Designing an antibody against a nucleotidyl transferase domain

The starting design is an antibody Fv whose heavy chain meets mostly charged residues on the target, while its light chain covers a largely nonpolar helical surface and nearby loops. The target is a polymerase nucleotidyl transferase domain-containing protein from Desulfovibrionaceae. All structures and binding outcomes here are computed, not measured.

Target: MTATTQTKHPPAGLEALATQIRPVLERYGVVSASVFGSLARGEERPESDVDLLVEFDANATLLTLAGLEAELCRELGREVDVVTPRGLKKMIRPQVMAEQVRIYG

Starting design: VH: EVKLDETGGGLVQPGRPMKLSCVASGFTFSDTDMNWVRQSPEKGLEWVAQIENKPNGGETYYSDSVKGRFTISRDDSKSSVYLQMNNLRAEDMGIYYCTSHKSRRHYWGQGTLVTVSA VL: DVVMTQTPLSLPVSLGDQASISCRSSQSLLLDNGNRFLHWYLQKPGQSPKLLIYKILLRLSGVPDRFSGSGSGTDFTLKISRVEAEDLGVYFCSQHSENSWTFGGGTKLEIK

Here is the predicted structure of the unmutated complex.
């Protein structure tokens, strides 16, 4: 065995966000979550949308995703867009995978 | 206040072209996908075409009923989306709405009437 | 393409009645099937459609809590617990995914 896998640590601002939403992510059966978009690039403003790439456990449904999105919006007081890997548009998938910052799992 | 203002509808003979325009205000146009949706008594609401925002690649998509005849385009500097309709048919008649979608923000214009009559 | 079928086509009610509108999709709307989401729109007379319920159950701001959406798979329902005169119009369900946006035929809610 010669390969080492490294997990990115979130920037300090994203650590606070990750801590705040962790209980919500756990309740909704989230296996992993990453931030992408402006927050991942360090270009965010207080009112910026939060883009989350989320993997759910096998029990998740469309209602799970809708409920998570609604609760995260309430928790953060701003718009949150939850997307799964299969929900990513093909054109932006390489950019999202390159820029994402793991915050959970 | 969000507004989507469609123009360019009217009476047209079968086989002739027509171009619709939609001017947007009250939101960041360059960040949204834009669509045309039409409504007729016979077929109800029908999606016609979509153009993605430029960050998502600016790709265009068409319903099978208009593919090859209609072209959707956008000009972000004018906050505008267009629908070029060639070889119009009777079944293309209806009210044409431009729409914008981002998450739960779904906006529709008031529509412009296209009448196709021999 | 996903066909959306609404019933009833016309729903006459008295003010204060409960109303229930059904929408059935030709394919299951599942999380791992392209994230196809069902929405409900209301088109009032002389107006364009307006989004009422987002992602099956999420009421938009300003939508009264007498409106509720439910369902999963192929079967979805919009309920109005106490119909008011301002609720008149045509209700449409729709499903939306990356390359597919299709609408039900509409249900006209009208006062007896």
């Amino acid at each position: 065995m010669t390969a080492t896998t490294q997990t990115k640590h979130p920037p300090a601002g994203l650590e606070a966000l990750a801590t705040q939403i962790r209980p919500v992510l756990e309740r909704y059966g989230v296996v992993s979550a990453s931030v992408f978009g402006s927050l991942a690039r360090g270009e965010e403003r207080p009112e910026s949308d939060v883009d989350l790439l989320v993997e759910f456990d096998a029990n998740a449904t469309l209602l799970t995703l809708a409920g998570l999105e609604a609760e995260l919006c309430r928790e953060l007081g701003r718009e949150v867009d939850v997307v799964t890997p299969r929900g990513l548009k093909k054109m932006i998938r390489p950019q999202v995978m390159a820029e994402q910052v793991r915050i959970y799992g | 206040e969000v507004k989507l203002d469609e123009t360019g509808g009217g009476l047209v003979q079968p086989g002739r072209p027509m171009k619709l325009s939609c001017v947007a205000s009250g939101f960041t146009f360059s960040d949204t996908d834009m669509n045309w949706v039409r409504q007729s008594p016979e077929k109800g609401l029908e999606w016609v075409a979509q153009i993605e925002n430029k960050p998502n690649g600016g790709e265009t998509y068409y319903s099978d009923s208009v593919k090859g005849r209609f072209t959707i385009s956008r000009d972000d500097s004018k906050s505008s989306v267009y629908l070029q309709m060639n070889n119009l048919r009777a079944e293309d008649m209806g009210i044409y709405y431009c729409t914008s979608h981002k998450s739960r923000r779904h906006y529709w214009g008031q529509g412009t009437l296209v009448t196709v009559s021999a | 393409d996903v066909v959306m079928t609404q019933t009833p086509l016309s729903l006459p009610v008295s003010l204060g009645d409960q109303a229930s509108i059904s929408c059935r999709s030709s394919q299951s709307l599942l999380l791992d099937n392209g994230n196809r989401f069902l929405h409900w729109y209301l088109q009032k007379p002389g107006q364009s459609p307006k989004l009422l319920i987002y992602k099956i159950l999420l009421r938009l701001s300003g939508v009264p809590d007498r409106f509720s959406g439910s369902g999963s798979g192929t079967d979805f329902t919009l309920k109005i617990s106490r119909v008011e005169a301002e609720d008149l119009g045509v209700y449409f369900c729709s499903q939306h995914s990356e390359n597919s946006w299709t609408f039900g035929g509409g249900t006209k809610l009208e006062i007896k």

Numbering is sequential along each chain, rather than by an antibody scheme. Binder residues are marked heavy or light, and unmarked residues are the target's.

Heavy D33 and E52 form salt bridges with K89, while heavy CDR-H3 reaches the acidic D49, E69, E79 and D81. Light CDR-L1 lies against A60, T61, L62 and L65, and light CDR-L2 follows the helix from L63 to A70. Each variant is built on the current lead, initially this design, and compared with it.

1. Problem: Verdict on S to D at heavy position 103 with L to I at light position 31? The serine hydrogen-bonds to D81, and the leucine contacts A60, T61, L62 and L65. Solution: Predicted to be detrimental, so the lead stays. No reliable binding arrangement emerges. An aspartate facing D81 may be repelled, but the substitutions are not tested separately.

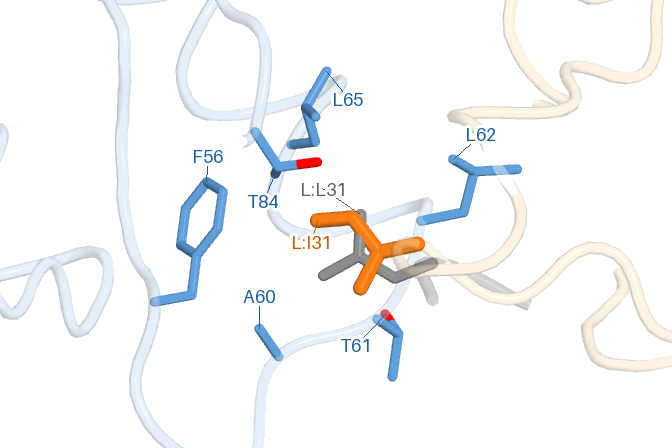
L to I at light position 31 near F56, A60, T61, L62, L65 and T84, with the old side chain gray, the new one orange and the target's residues blue. Here and below, any dashes link polar atoms that lie close in one sampled model; the description keeps to bonds found in a majority of the models.

2. Problem: Say we engineer L to I at light position 58 and E to F at light position 98, which touch A70 and K89 respectively. Gain, loss, or no real change? Solution: A predicted gain, and both carry forward. Light I58 meets A66, E69 and A70, while light F98 lies against G87 and K89. Broader nonpolar contact at either site could explain it.

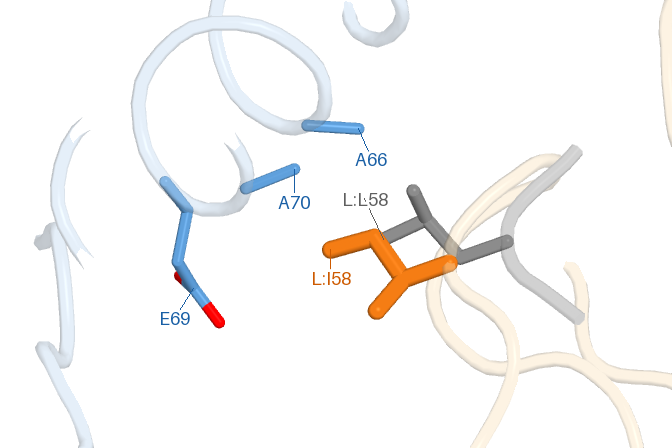
L to I at light position 58, beside A66, E69 and A70.

3. Problem: How do G to L at heavy position 57, R to G at light position 36 and I to F at light position 58 affect complex formation? Heavy G57 grazes M91, light R36 grazes L62, and light I58 meets A66, E69 and A70. Solution: It is predicted to be disfavoured. Neither heavy L57 nor light G36 holds a contact. Light F58 trades A66 and E69 for C73, perhaps fitting the helix less well.

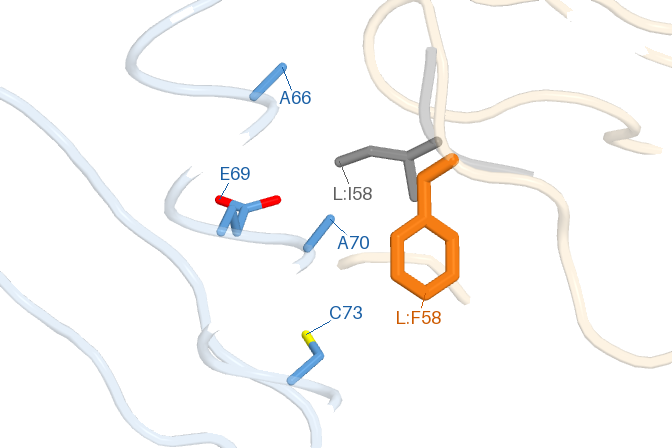
I to F at light position 58, beside A66, E69, A70 and C73.

4. Problem: Verdict on E to D at heavy position 52 with S to K at heavy position 103? The glutamate pairs with K89, and the serine hydrogen-bonds to D81. Solution: Predicted to be beneficial, and both join the current lead. Heavy D52 keeps the K89 bridge, while heavy K103 bridges D49 and D51 and touches D81. Elsewhere, heavy N56 reaches K89, light K55 pairs with D81, and light L57 meets G67. A positive charge plausibly suits this acidic cluster, though either substitution may contribute.

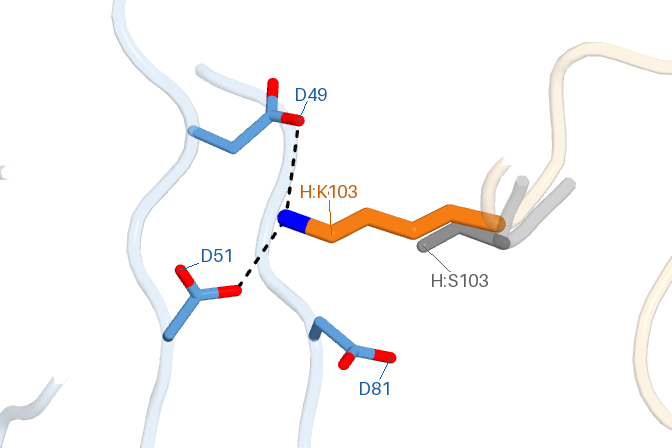
S to K at heavy position 103, beside D49, D51 and D81.

5. Problem: Say we make R to L at heavy position 104 and L to M at light position 57. The arginine bridges E69, touches E79 and hydrogen-bonds to the V80 backbone; the leucine covers L63, A66 and G67. Gain, loss, or no real change? Solution: A large predicted loss. Heavy L104 retains only E79, and light M57 gives up G67. Putting a nonpolar side chain among acids is a likely cost.

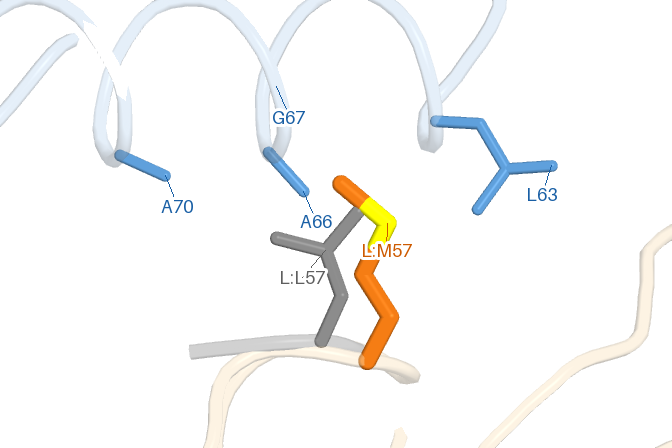
L to M at light position 57, beside L63, A66, G67 and A70.

6. Problem: What happens to complex formation with L to W at position 30, F to Y at position 37 and Y to Q at position 54, all light? Light L30 brushes L62, light F37 contacts L62 and L65, and the framework's light Y54 brushes E69 and D81. Solution: It is predicted to be strongly disfavoured. Light W30 reaches A60 and T61, but light Y37 loses L65 and light Q54 makes no lasting contact. Light L31 also loses A60, suggesting crowding in CDR-L1.

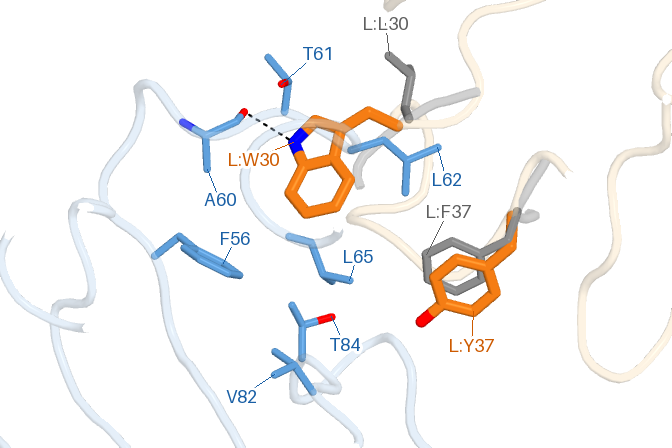
L to W at light position 30 and F to Y at light position 37, near F56, A60, T61, L62, L65, V82 and T84.

7. Problem: Verdict on D to M at heavy position 52 with F to G at light position 98? The aspartate bridges K89, and the ring rests against G87, L88 and K89. Solution: Predicted to be strongly detrimental. Neither replacement engages the target, and heavy N56 loses K89 too. Removing a charge partner and a ring together probably loosens the hold on this loop.

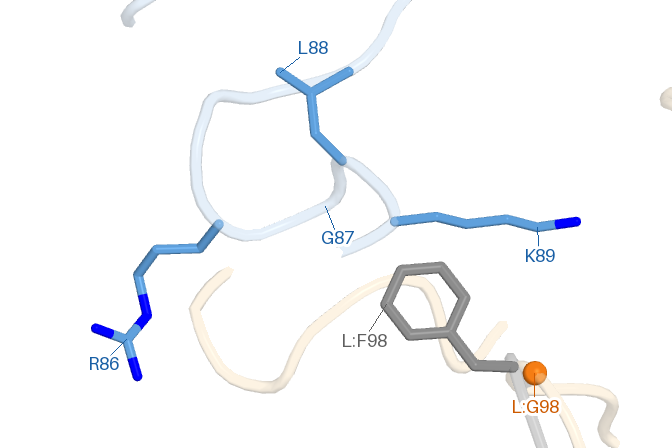
F to G at light position 98, beside R86, G87, L88 and K89.

8. Problem: Say we introduce D to Q at light position 32, which skims R86, and L to V at light position 57, which covers L63, A66 and G67. Gain, loss, or no real change? Solution: No real change is predicted, and the lead stays. Light Q32 makes a backbone hydrogen bond with R86, while light V57 misses G67 and some neighbouring contacts fade. These effects may offset each other, or simply be small.

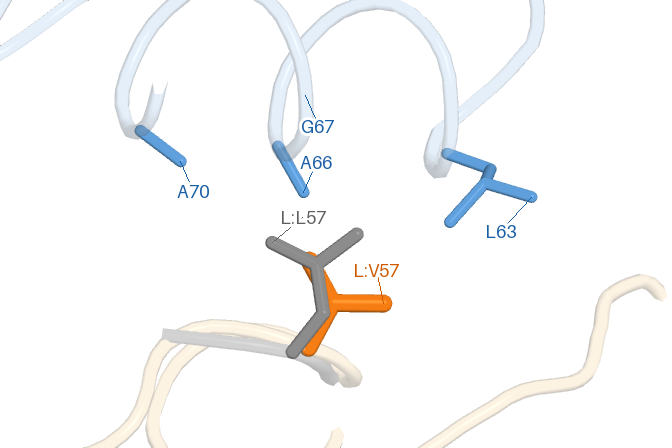
L to V at light position 57, beside L63, A66, G67 and A70.

9. Problem: How does complex formation respond to D to E at heavy position 33 and F to Y at light position 98? Heavy D33 bridges K89, and light F98 contacts G87, L88 and K89. Solution: It is predicted to be disfavoured. Both replacements merely graze K89. This site may have little room for a longer acid or an added hydroxyl.

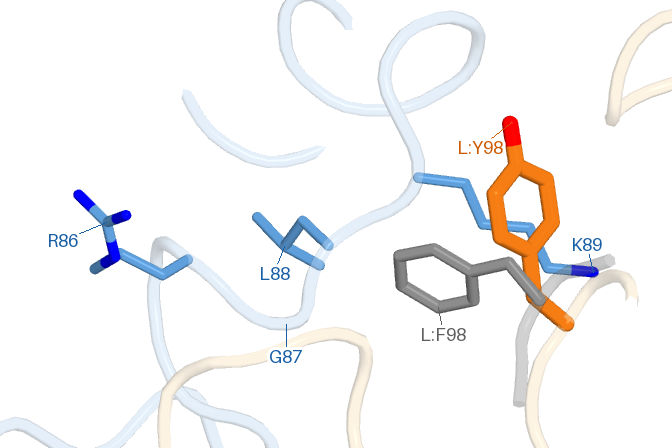
F to Y at light position 98, beside R86, G87, L88 and K89.

10. Problem: Verdict on L to P at position 31, F to D at position 37 and I to V at position 56, all light? Light L31 touches F56, A60, T61, L65 and T84; light F37 touches L62 and L65; light I56 touches L62 and L63. Solution: Predicted to be strongly detrimental. Light P31 stays well engaged, including a backbone hydrogen bond with T84, but light D37 only brushes L62 and light V56 loses L63. A charge beside the target's leucines may be costly.

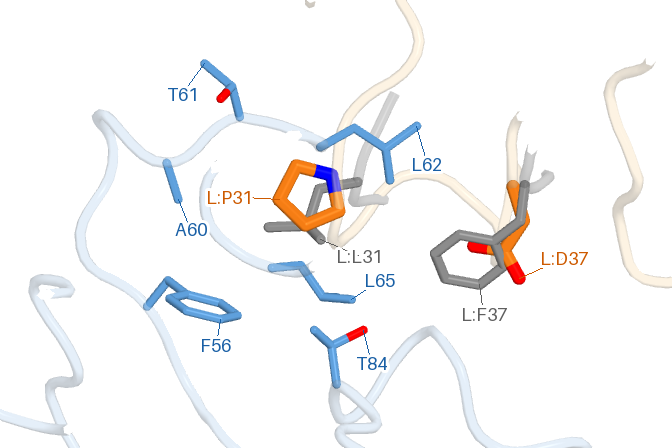
L to P at light position 31 and F to D at light position 37, near F56, A60, T61, L62, L65 and T84.

11. Problem: Say we combine D to H at heavy position 52 with K to A at light position 55. The aspartate bridges K89; the lysine bridges E69 and D81 and touches L65. Gain, loss, or no real change? Solution: A large predicted loss, with no dependable placement on the target. Losing charge partners on both chains is a plausible cause.

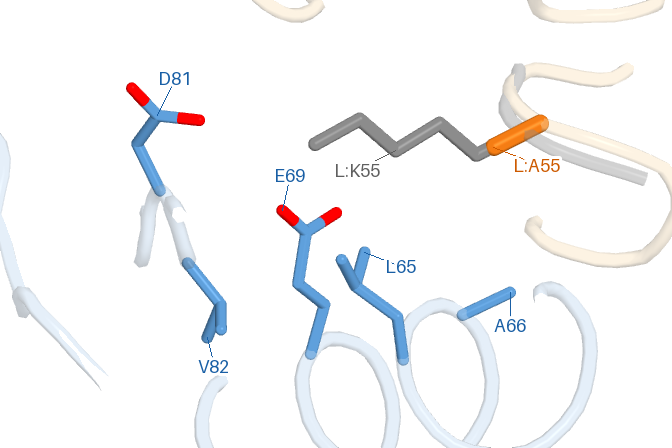
K to A at light position 55, beside L65, A66, E69, D81 and V82.

12. Problem: What do N to S at light position 35 and F to E at light position 37 do to complex formation? The asparagine touches G87, and the ring touches L62 and L65. Solution: It is predicted to be strongly disfavoured. Both positions disengage and the binder shifts, gaining bridges to E79 and D81 but breaking those from heavy D33 and D52 to K89. Again, an acid may be unwelcome beside the leucines.

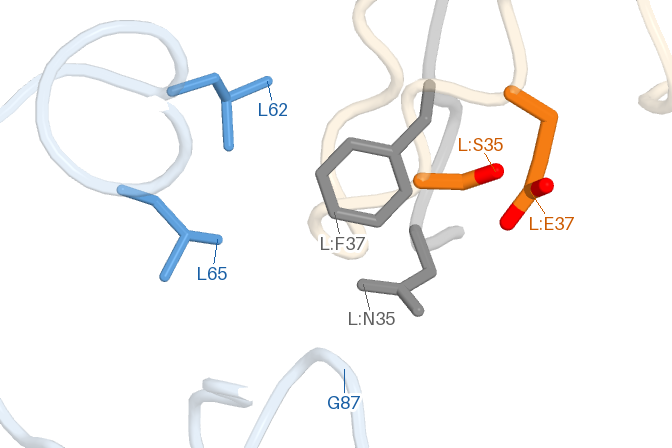
F to E at light position 37 and N to S at light position 35, near L62, L65 and G87.

13. Problem: Verdict on F to L at position 37, K to T at position 55 and F to S at position 98, all light? Light F37 contacts L62 and L65, light K55 bridges E69 and D81, and light F98 lines G87, L88 and K89. Solution: Predicted to be strongly detrimental. Light L37 just skims L62, light T55 touches only A66, and light S98 just skims K89. The lost bridges and thinner cover of the K89 loop probably matter.

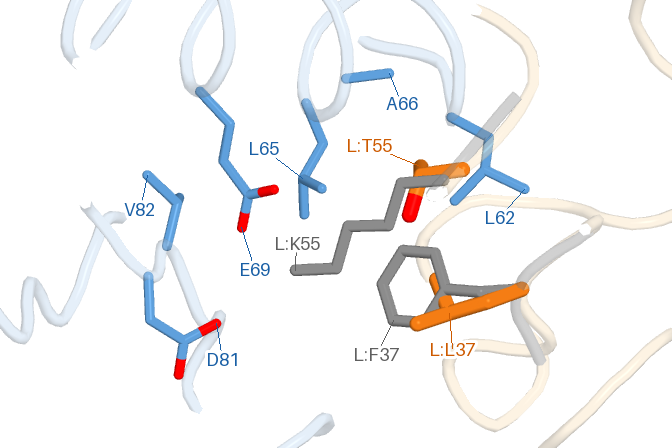
K to T at light position 55 and F to L at light position 37, near L62, L65, A66, E69, D81 and V82.

14. Problem: Say we try R to N at heavy position 104 and D to E at light position 32. The arginine engages E69, E79 and V80, while the aspartate grazes R86. Gain, loss, or no real change? Solution: No real change is predicted, so neither is kept. Heavy N104 hydrogen-bonds to E79, heavy R105 loses its bridge there, and light E32 still grazes R86. A small polar residue apparently can stand in for this arginine.

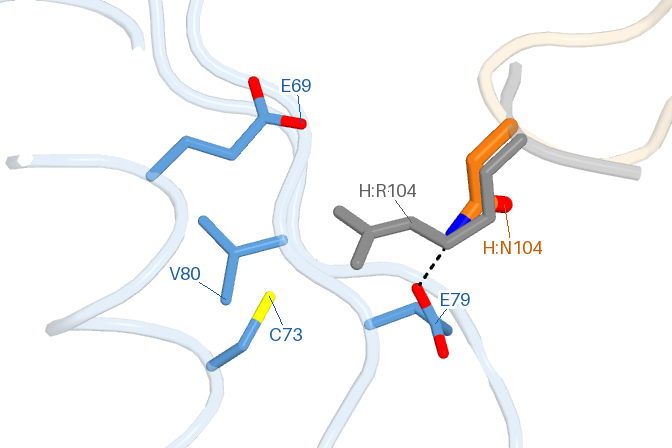
R to N at heavy position 104, beside E69, C73, E79 and V80.

15. Problem: How do N to F at heavy position 56 and I to L at light position 58 affect complex formation? The asparagine touches K89, and the isoleucine touches E69 and A70. Solution: It is predicted to be strongly disfavoured. Heavy F56 keeps K89 and adds I92, light L58 keeps the same partners, and light L57 loses G67. These contacts do not explain so large a drop.

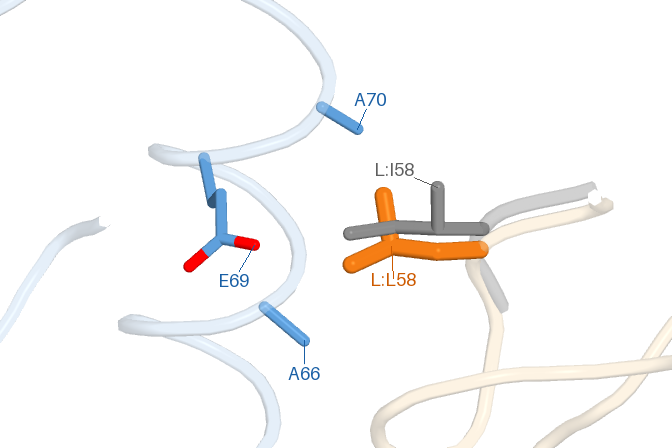
I to L at light position 58, beside A66, E69 and A70.

16. Problem: Verdict on E to Y at position 59, R to Y at position 104 and R to H at position 105, all heavy? Heavy E59 has no stable partner, heavy R104 engages E69, E79 and V80, and heavy R105 bridges D49 and E79. Solution: Predicted to be strongly detrimental. Heavy Y59 reaches M91, heavy Y104 hydrogen-bonds to E69 and touches C73, and heavy H105 hydrogen-bonds to E79. This probably cannot compensate for removing both positive charges from an acidic surface.

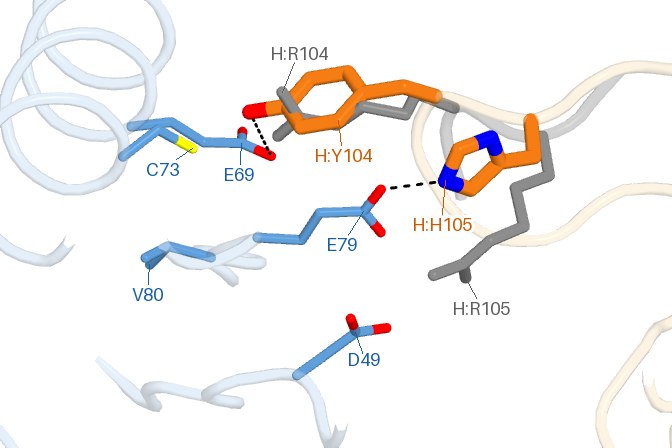
R to Y at heavy position 104 and R to H at heavy position 105, near D49, E69, C73, E79 and V80.

17. Problem: Say we make G to Y at heavy position 58, N to G at light position 35 and F to I at light position 37. Heavy G58 has no lasting contact, light N35 touches G87, and light F37 touches L62 and L65. Gain, loss, or no real change? Solution: A predicted gain, and all three are kept. None of the new residues holds a contact with the target, so direct contacts do not explain it. A change in loop shape is possible.

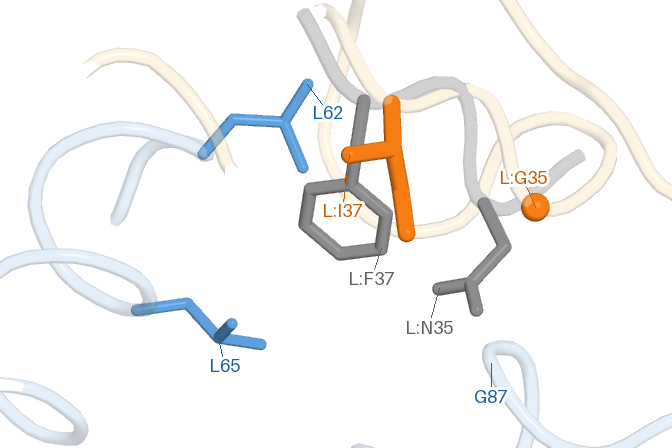
F to I at light position 37 and N to G at light position 35, near L62, L65 and G87.

This last variant is the best overall, predicted to bind far better than the starting design, with a confidently modelled interface. It carries heavy D52, K103 and Y58, and light G35, I37, I58 and F98.

Final design: VH: EVKLDETGGGLVQPGRPMKLSCVASGFTFSDTDMNWVRQSPEKGLEWVAQIDNKPNGYETYYSDSVKGRFTISRDDSKSSVYLQMNNLRAEDMGIYYCTSHKKRRHYWGQGTLVTVSA VL: DVVMTQTPLSLPVSLGDQASISCRSSQSLLLDNGGRILHWYLQKPGQSPKLLIYKILIRLSGVPDRFSGSGSGTDFTLKISRVEAEDLGVYFCSQHSFNSWTFGGGTKLEIK

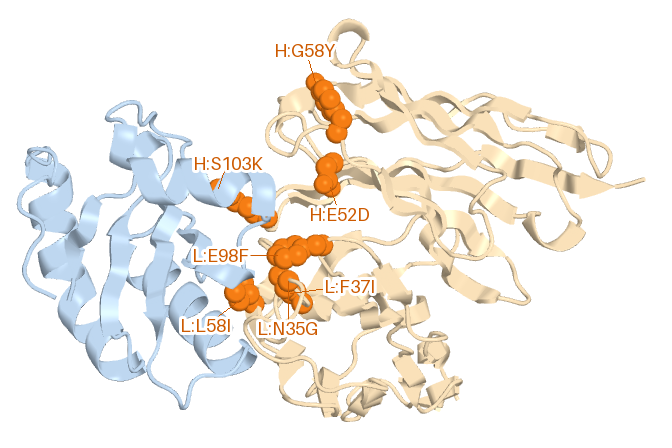
The whole final complex, with the target pale blue, the binder pale orange and side chains that differ from the start as orange spheres.

Because substitutions always come in groups, lessons about single positions remain inferences. The predictions favour positive charge facing the target's acids: heavy K103 for D49 and D51, heavy R105 for D49 and E79, and light K55 for E69 and D81. Heavy position 104 appears to accept arginine or asparagine. Around K89, they favour short acids at heavy positions 33 and 52, with heavy N56 alongside and light F98 covering G87, L88 and K89. On the surface from A60 to A70, they favour aliphatic side chains: light L31, I56, L57 and I58. Light position 37 apparently needs neither a ring nor a direct contact.

The predictions argue against variants that put acids at heavy position 103 or light position 37, strip the charge from heavy position 52 or light position 55, shrink or hydroxylate light F98, or replace both heavy R104 and R105 with uncharged residues.